How does a small helical binder cover exposed aromatic rings when charged side chains and bare loop backbone lie right beside them? That was the problem at this site on an OmpA family protein from Paracoccaceae. All structures and binding effects described here were computed, and none was measured.

Target sequence: MIRGALISLAALAAAFPLHALELELPGVSELSHEETESATYYSLPVSPWLGTGAEMMTVEGALARSVWQVQDYSGNSAQLMASLRGQIEAQGYAPVFACDATLCGGFDFRFAMDVTPEPAMHVDLGDYSYFVAQLEGVAGTEYVGVLTSRGGTRGFVHMVRISPADMIPVSVGVSTRSPDGDEIVDLRESLTVQGTATLTDLSFATGSSTLAEGDYPSLMDLAAFLIDNPDIRVVLVGHTDAEGSLEGNIALSRSRAEAVRSFLIQSLGVSAAQLGAEGVGYLAPRANNASDEGRQQNRRVEVVVTSTR

Starting minibinder: SELFDVLREFGLPEDLAEKVAAKVRRLIARGDSDDDQLLSFGTESLSSVGLDEDARDEFRARFRAAIAALRA

A model of the two together, with the target as the first chain:
Amino acid sequence: MIRGALISLAALAAAFPLHALELELPGVSELSHEETESATYYSLPVSPWLGTGAEMMTVEGALARSVWQVQDYSGNSAQLMASLRGQIEAQGYAPVFACDATLCGGFDFRFAMDVTPEPAMHVDLGDYSYFVAQLEGVAGTEYVGVLTSRGGTRGFVHMVRISPADMIPVSVGVSTRSPDGDEIVDLRESLTVQGTATLTDLSFATGSSTLAEGDYPSLMDLAAFLIDNPDIRVVLVGHTDAEGSLEGNIALSRSRAEAVRSFLIQSLGVSAAQLGAEGVGYLAPRANNASDEGRQQNRRVEVVVTSTR
Amino acid sequence: SELFDVLREFGLPEDLAEKVAAKVRRLIARGDSDDDQLLSFGTESLSSVGLDEDARDEFRARFRAAIAALRA
């Protein structure tokens, strides 16, 4: 006799929030610094400088820090902050503390903070704005700290995002015009428009299916995309160079795809229902196997959207 | 001190120059010092002085040398 108690599976996966905070910067902007750190401590001032110090809120969490420079910025730090604060609050974050330059405490307040140094960031001590917000979620409280300033013709934005300590750190997403440069391949755009993307930052030794320990921005981006889009399913497709037998290379490439799948599920919280893993060995080369560069390009994992909309 | 003298030479008022130099010395003494962070205390404190790009580059070189001298 088969007795099945069906427990709803999908609702619990949707309750684990990897919230995507997205901000729009004015004009042409460029990323000048990005840093992530798992399970660390970060201190945020939450009062003005009061003669002997500011009140500091020390939080434990997954830290993501980014610094952006806004080209040809003609406003002041408060105008830049008002736009960003409005966007942060519109995404459900509640204000904790805010101040401007002199009202913060000028020099003393600025140098009580942990801020990325020049040339990536610059703080004009007469023109800076500071804002801290929080978002309460099921997994714990997330904090966002923003510091805006200007120097020369540039605006500067220093952002920290602190998520619960057992989460993977994910930087604040930014939309802007990029500096005049080469084509930018956005994983989310590639998956949405083309239905496929290559995971360009993975590292596998020759003949190994073991994913080296480290941070993989492409996997963090992929995880955020899949969590945001629970109806989308993908298959991770492993590829090898032409060294060795086809049968061996199919097995190796499949094992590599499985290692990536396991990382997405176990470390990044992606639902197993959204992820497949397959290997095609060397049957779909993207470059000539006759050169070392071509072989390196062929040793890859691709993502293929398999849901039909 | 050499930090104070450089700050004064580039136009920082005496009281603020003393505050910046004292902060930098304390951070070096604690061993919690990144040279780029220490340099930012100088360059950001001078933000209101109106230095041109050549003067700012000269300040950076002079202040970084003063930091290195304190570490020796």

The binder had 72 residues, so every residue numbered above 100 is the target's. Binder helix 2 lay against F107 and D108 on a target helix. Helix 3 reached from R110 and F111 across the loop that follows them, and helix 4 added a salt bridge from R60 to E118. Each mutant was built on and compared with the reference, meaning the best design up to that point.

The first mutant combined V20->I in helix 2 with E44->S in helix 3. V20 rested on F107. E44 formed a salt bridge with R110, touched H122 and V123, and hydrogen-bonded to the V123 backbone, although it sat near the like charge of E118. The modelled interaction got much weaker, and the binder could not be placed reliably. Serine was probably too short to replace glutamate, though the bulkier isoleucine may have contributed.

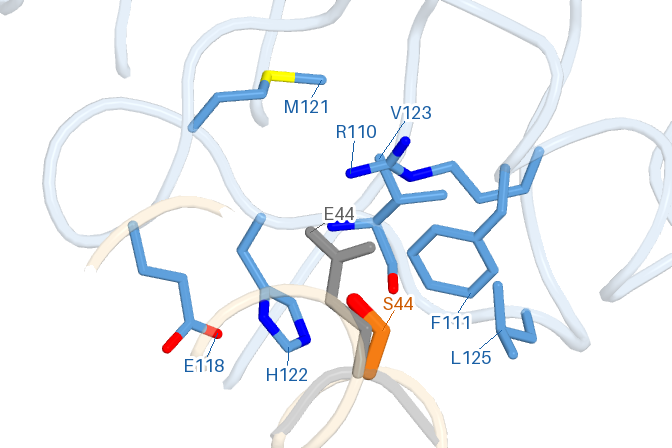
E44->S overlaid on the reference pose, with the old side chain gray, the new one orange, and target residues including R110, E118 and V123 blue. Each close-up shows one of several predicted models, with close polar atoms joined by dashes; the text follows the consensus of the predictions, so the two can differ.

Q37->I changed a helix 3 glutamine that leaned on P117 and hydrogen-bonded to the V115 backbone. It was predicted to destabilize the complex severely, leaving no trustworthy binding geometry. A branched hydrocarbon may have been a poor neighbour for the loop's polar backbone.

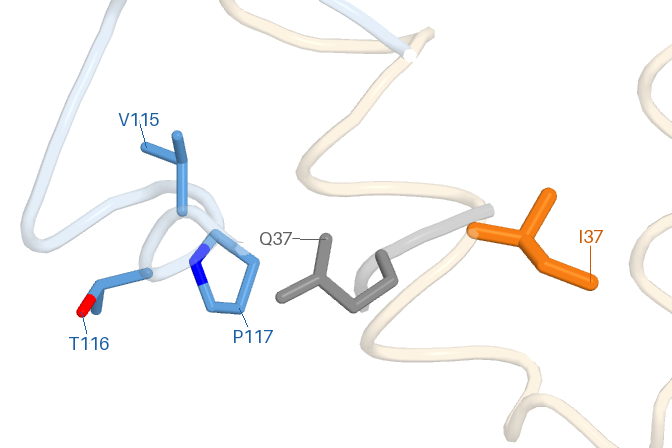
Q37->I superimposed on the reference pose beside target V115, T116 and P117.

F41->V, also in helix 3, replaced a ring that lay against F111. This mutant was predicted to bind far better and became the reference. V41 touched both F107 and F111, while binder K23 gained contact with F107 and a hydrogen bond to the F111 backbone. T43 gave up its packing against E118. The smaller side chain probably let the binder settle more closely around the two target rings.

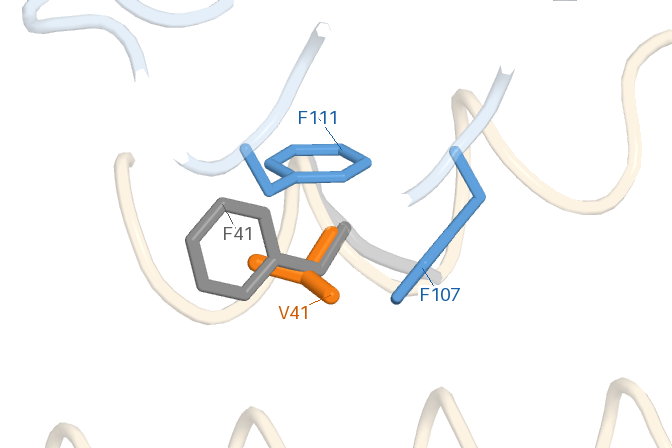
F41->V with target F107 and F111, the old binder overlaid on the new pose.

S40->T and E44->L came together in helix 3. S40 touched P117 and hydrogen-bonded to the E118 backbone, while E44 paired with R110, bonded to the V123 backbone and now also touched F111. Predicted binding was far worse, with no dependable pose. Leucine could make neither of glutamate's polar interactions, a likely cause, but the threonine's effect was not separated.

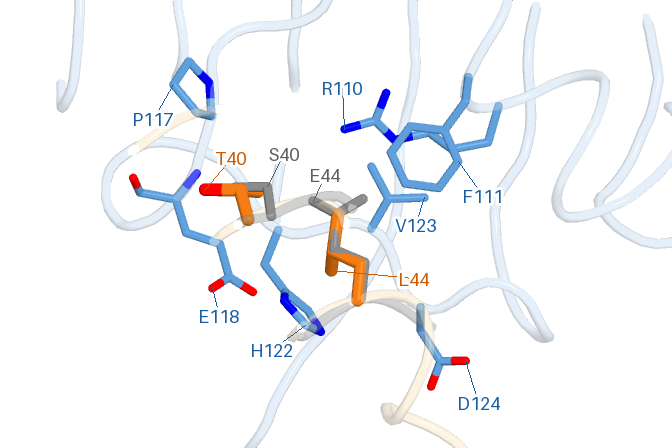
E44->L and S40->T on the reference pose, among target residues including R110, P117, E118 and V123.

V20->L and E44->Y enlarged, respectively, a side chain touching F107 and the one linking R110 to the V123 backbone. Together they were predicted to destabilize the complex greatly. No convincing arrangement emerged, so the lost charge and added bulk were only plausible explanations.

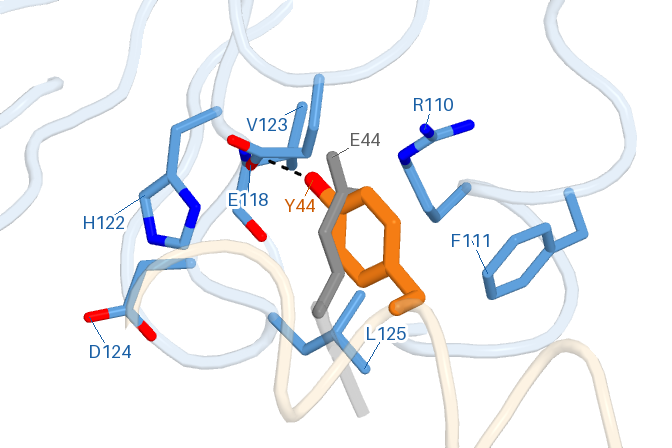
E44->Y near target residues including R110, F111, H122 and V123.

In helix 2, K19->L replaced a lysine that lay along F107 and formed a salt bridge with D108. The modelled interaction got weaker. Leucine still reached F107, but the salt bridge disappeared, as did the contact between binder L16 and F107. Lysine apparently suited this edge by offering hydrocarbon to the ring and a positive tip to the acid.

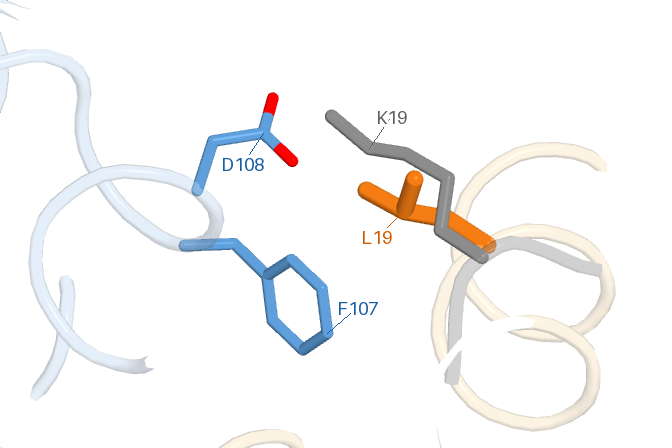
K19->L beside target F107 and D108.

The next mutant paired A21->E, at a helix 2 position with no persistent target contact, with D36->N, at a helix 3 position against P117. It was predicted to bind better, and both substitutions were carried forward. E21 stayed out of the interface, N36 kept the P117 contact, and binder S47 gained a hydrogen bond to the L125 backbone. Removing a negative charge near E118 may have helped, although neither substitution was tested alone.

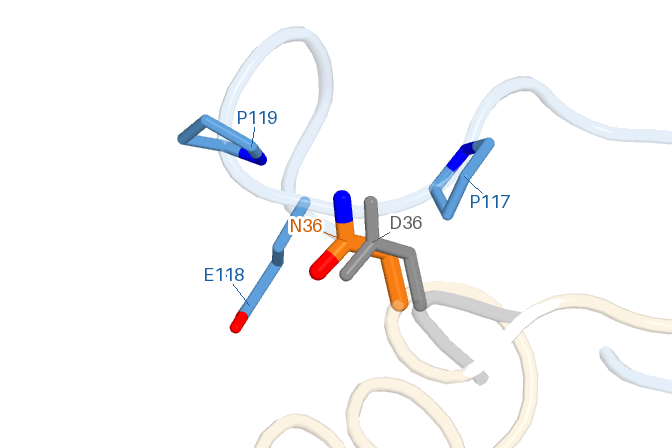
D36->N alongside target P117, E118 and P119.

S45->T and S47->T in helix 3 were joined by R60->K in helix 4. S45 only grazed F107, F111 and L125, S47 touched D124 and bonded to the L125 backbone, and R60 by now just brushed E118. The result was a much weaker modelled interaction. T45 settled against F107 and T47 still met D124, but the L125 hydrogen bond was gone, K60 had no lasting partner, and E44 lost contact with H122. The extra methyl groups may have shifted helix 3 against the loop.

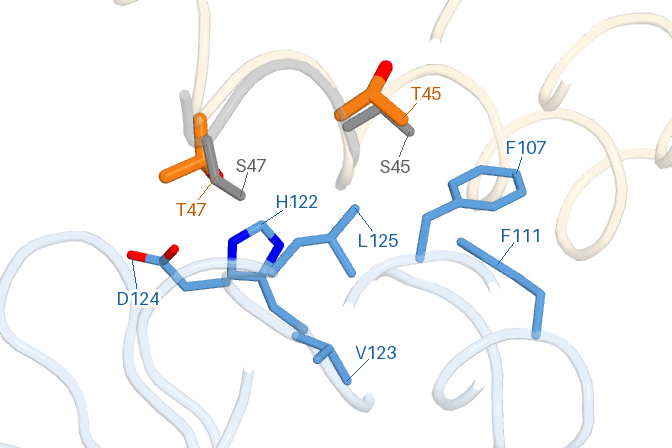
S47->T and S45->T with target residues including F107, F111, D124 and L125.

E44->D shortened the partner of R110 and V123, while S45->A removed a hydroxyl at the fringe of F107, F111 and L125. This pair was predicted to bind far worse. Yet D44 kept the salt bridge and backbone bond and even hydrogen-bonded to H122, while A45 skimmed only L125. The contacts did not explain so large a loss.

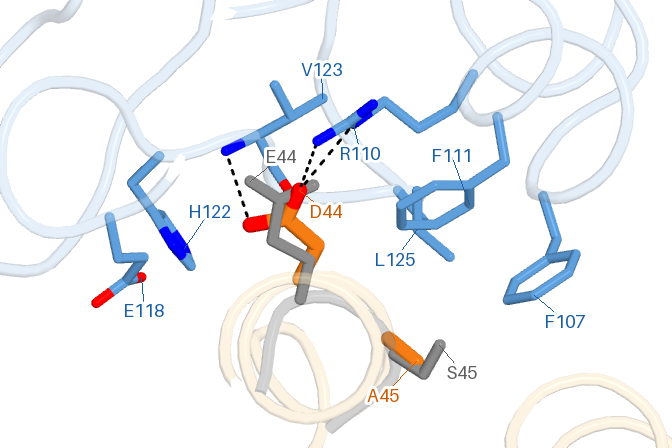
E44->D and S45->A amid target residues including R110, H122, V123 and L125.

Another mutant carried K23->R, E44->Q and R60->N. In helix 2, K23 touched both target rings and bonded to the F111 backbone. E44 held R110 and V123, and R60 hardly reached E118. The modelled interaction weakened sharply. R23 kept both rings without the hydrogen bond, and N60 made no regular contact. Q44 hydrogen-bonded to R110 and made a main-chain bond with L125, but lost the V123 bond, while S47 lost its bond to L125. Trading a salt bridge for a neutral interaction was plausibly part of the cost.

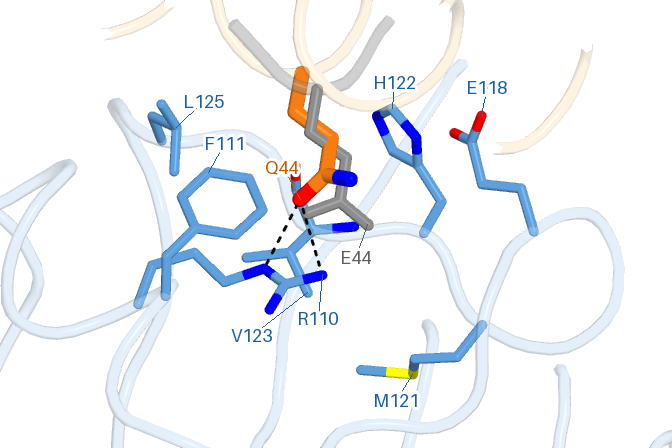
E44->Q facing target residues including R110, V123 and L125.

L70->I and A72->Q altered helix 4 and the binder's tail, where neither residue engaged the target. Predicted binding was essentially unchanged, and the reference stayed. The new side chains also remained outside the interface, which probably accounted for the indifference.

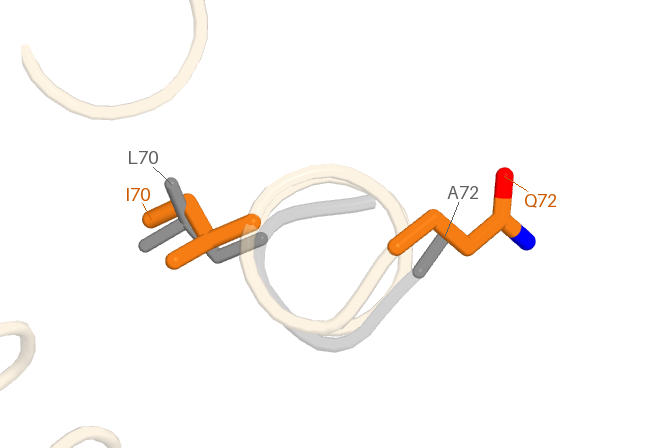
L70->I and A72->Q, with no target residue near enough to draw.

E44->Y was then made alone, at the position contacting R110, F111, H122 and V123. It was predicted to destabilize the complex heavily, and the binder had no well-defined placement. Tyrosine was thus damaging even without V20->L, presumably because a large neutral ring could not reproduce the carboxylate's interactions.

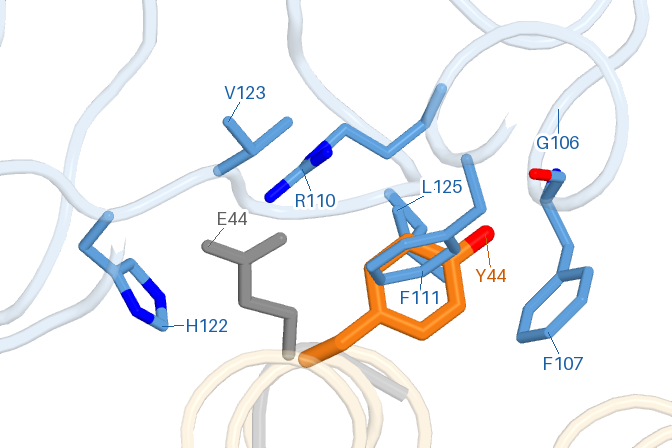
E44->Y laid over the reference pose, near target residues including F107, R110, F111 and V123.

L7->A in helix 1 and D57->E in helix 4 accompanied K23->H. Of the old residues, only K23 consistently met the target, through F107, F111 and the F111 backbone. The modelled interaction got stronger, and all three substitutions entered the reference. H23 touched both rings without the backbone bond, A7 and E57 stayed off the target, and E44 lost its H122 contact. Histidine's flat ring may have suited the aromatic patch, but indirect effects of the other two substitutions could not be excluded.

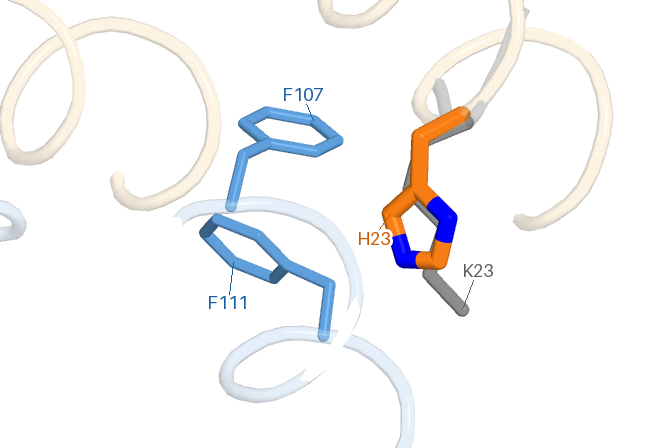
K23->H next to target F107 and F111.

N36->Y, E44->A and S47->F all fell in helix 3, where N36 touched P117, E44 engaged R110 and V123, and S47 rested on D124. The mutant was predicted to bind much worse. Y36 moved to E118, F47 lay against L125 and G126, A44 scarcely reached V123 and L125, and S40 lost its bond to the E118 backbone. The new aromatic contacts apparently could not make up for the missing polar ones.

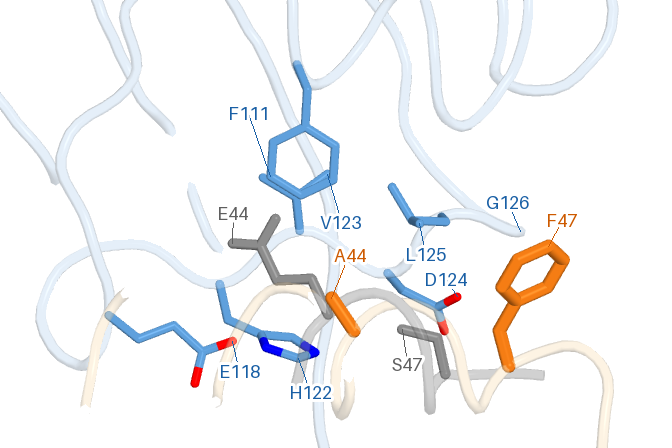
E44->A and S47->F with target residues including V123, D124, L125 and G126.

L16->H, Q37->S and E44->D changed a helix 2 contact with F107, a helix 3 contact with P117, and the partner of R110. A large destabilization of the complex was predicted. H16 and V20 both fell out of contact with F107, and S37 only brushed P117. D44 again kept the salt bridge and backbone bond, adding an H122 hydrogen bond and an L125 contact. Poorer cover of F107 probably hurt, and aspartate's shorter reach may have too.

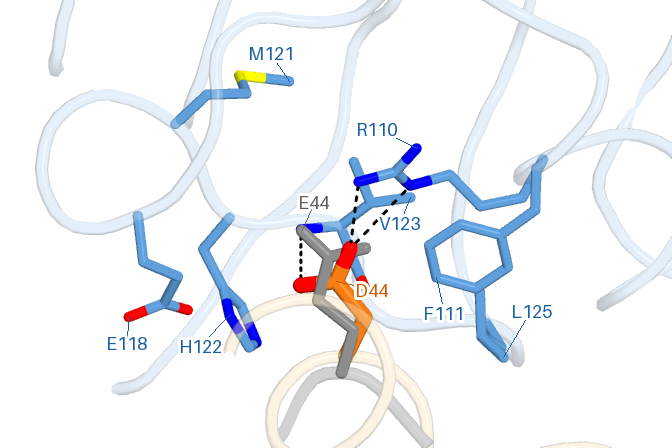
E44->D surrounded by target residues including R110, H122, V123 and L125.

The best design overall carried L7->A, A21->E, K23->H, D36->N, F41->V and D57->E. It was predicted to bind far better than the start, with a confidently modelled interface.

Its sequence: SELFDVAREFGLPEDLAEKVEAHVRRLIARGDSDDNQLLSVGTESLSSVGLDEDAREEFRARFRAAIAALRA

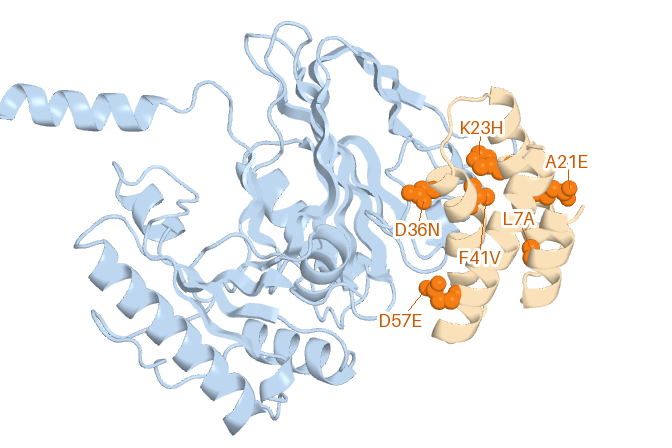
The whole final complex, with the target pale blue, the binder pale orange, and side chains that differ from the start as orange spheres.

The predictions favored a binder that covered target F107 with L16, K19 and V20, and met both F107 and F111 with H23 and V41. A compact hydrophobic residue at 41 gave the clearest gain, and lysine at 19 offered a charge for D108 that leucine lacked. Along the target loop, they favored polar side chains: N36 and Q37 against P117, the small hydroxyl residues S40 and T43 bonding to E118, and S47 against D124.

Between these patches, the predictions favored glutamate at 44, linking R110 to the V123 backbone. Every mutant that replaced it was predicted to bind far worse, even with aspartate or glutamine, although only tyrosine was tested alone. They also argued against isoleucine at 37 and, less certainly because other substitutions came along, against histidine at 16 or extra bulk at 45 and 47.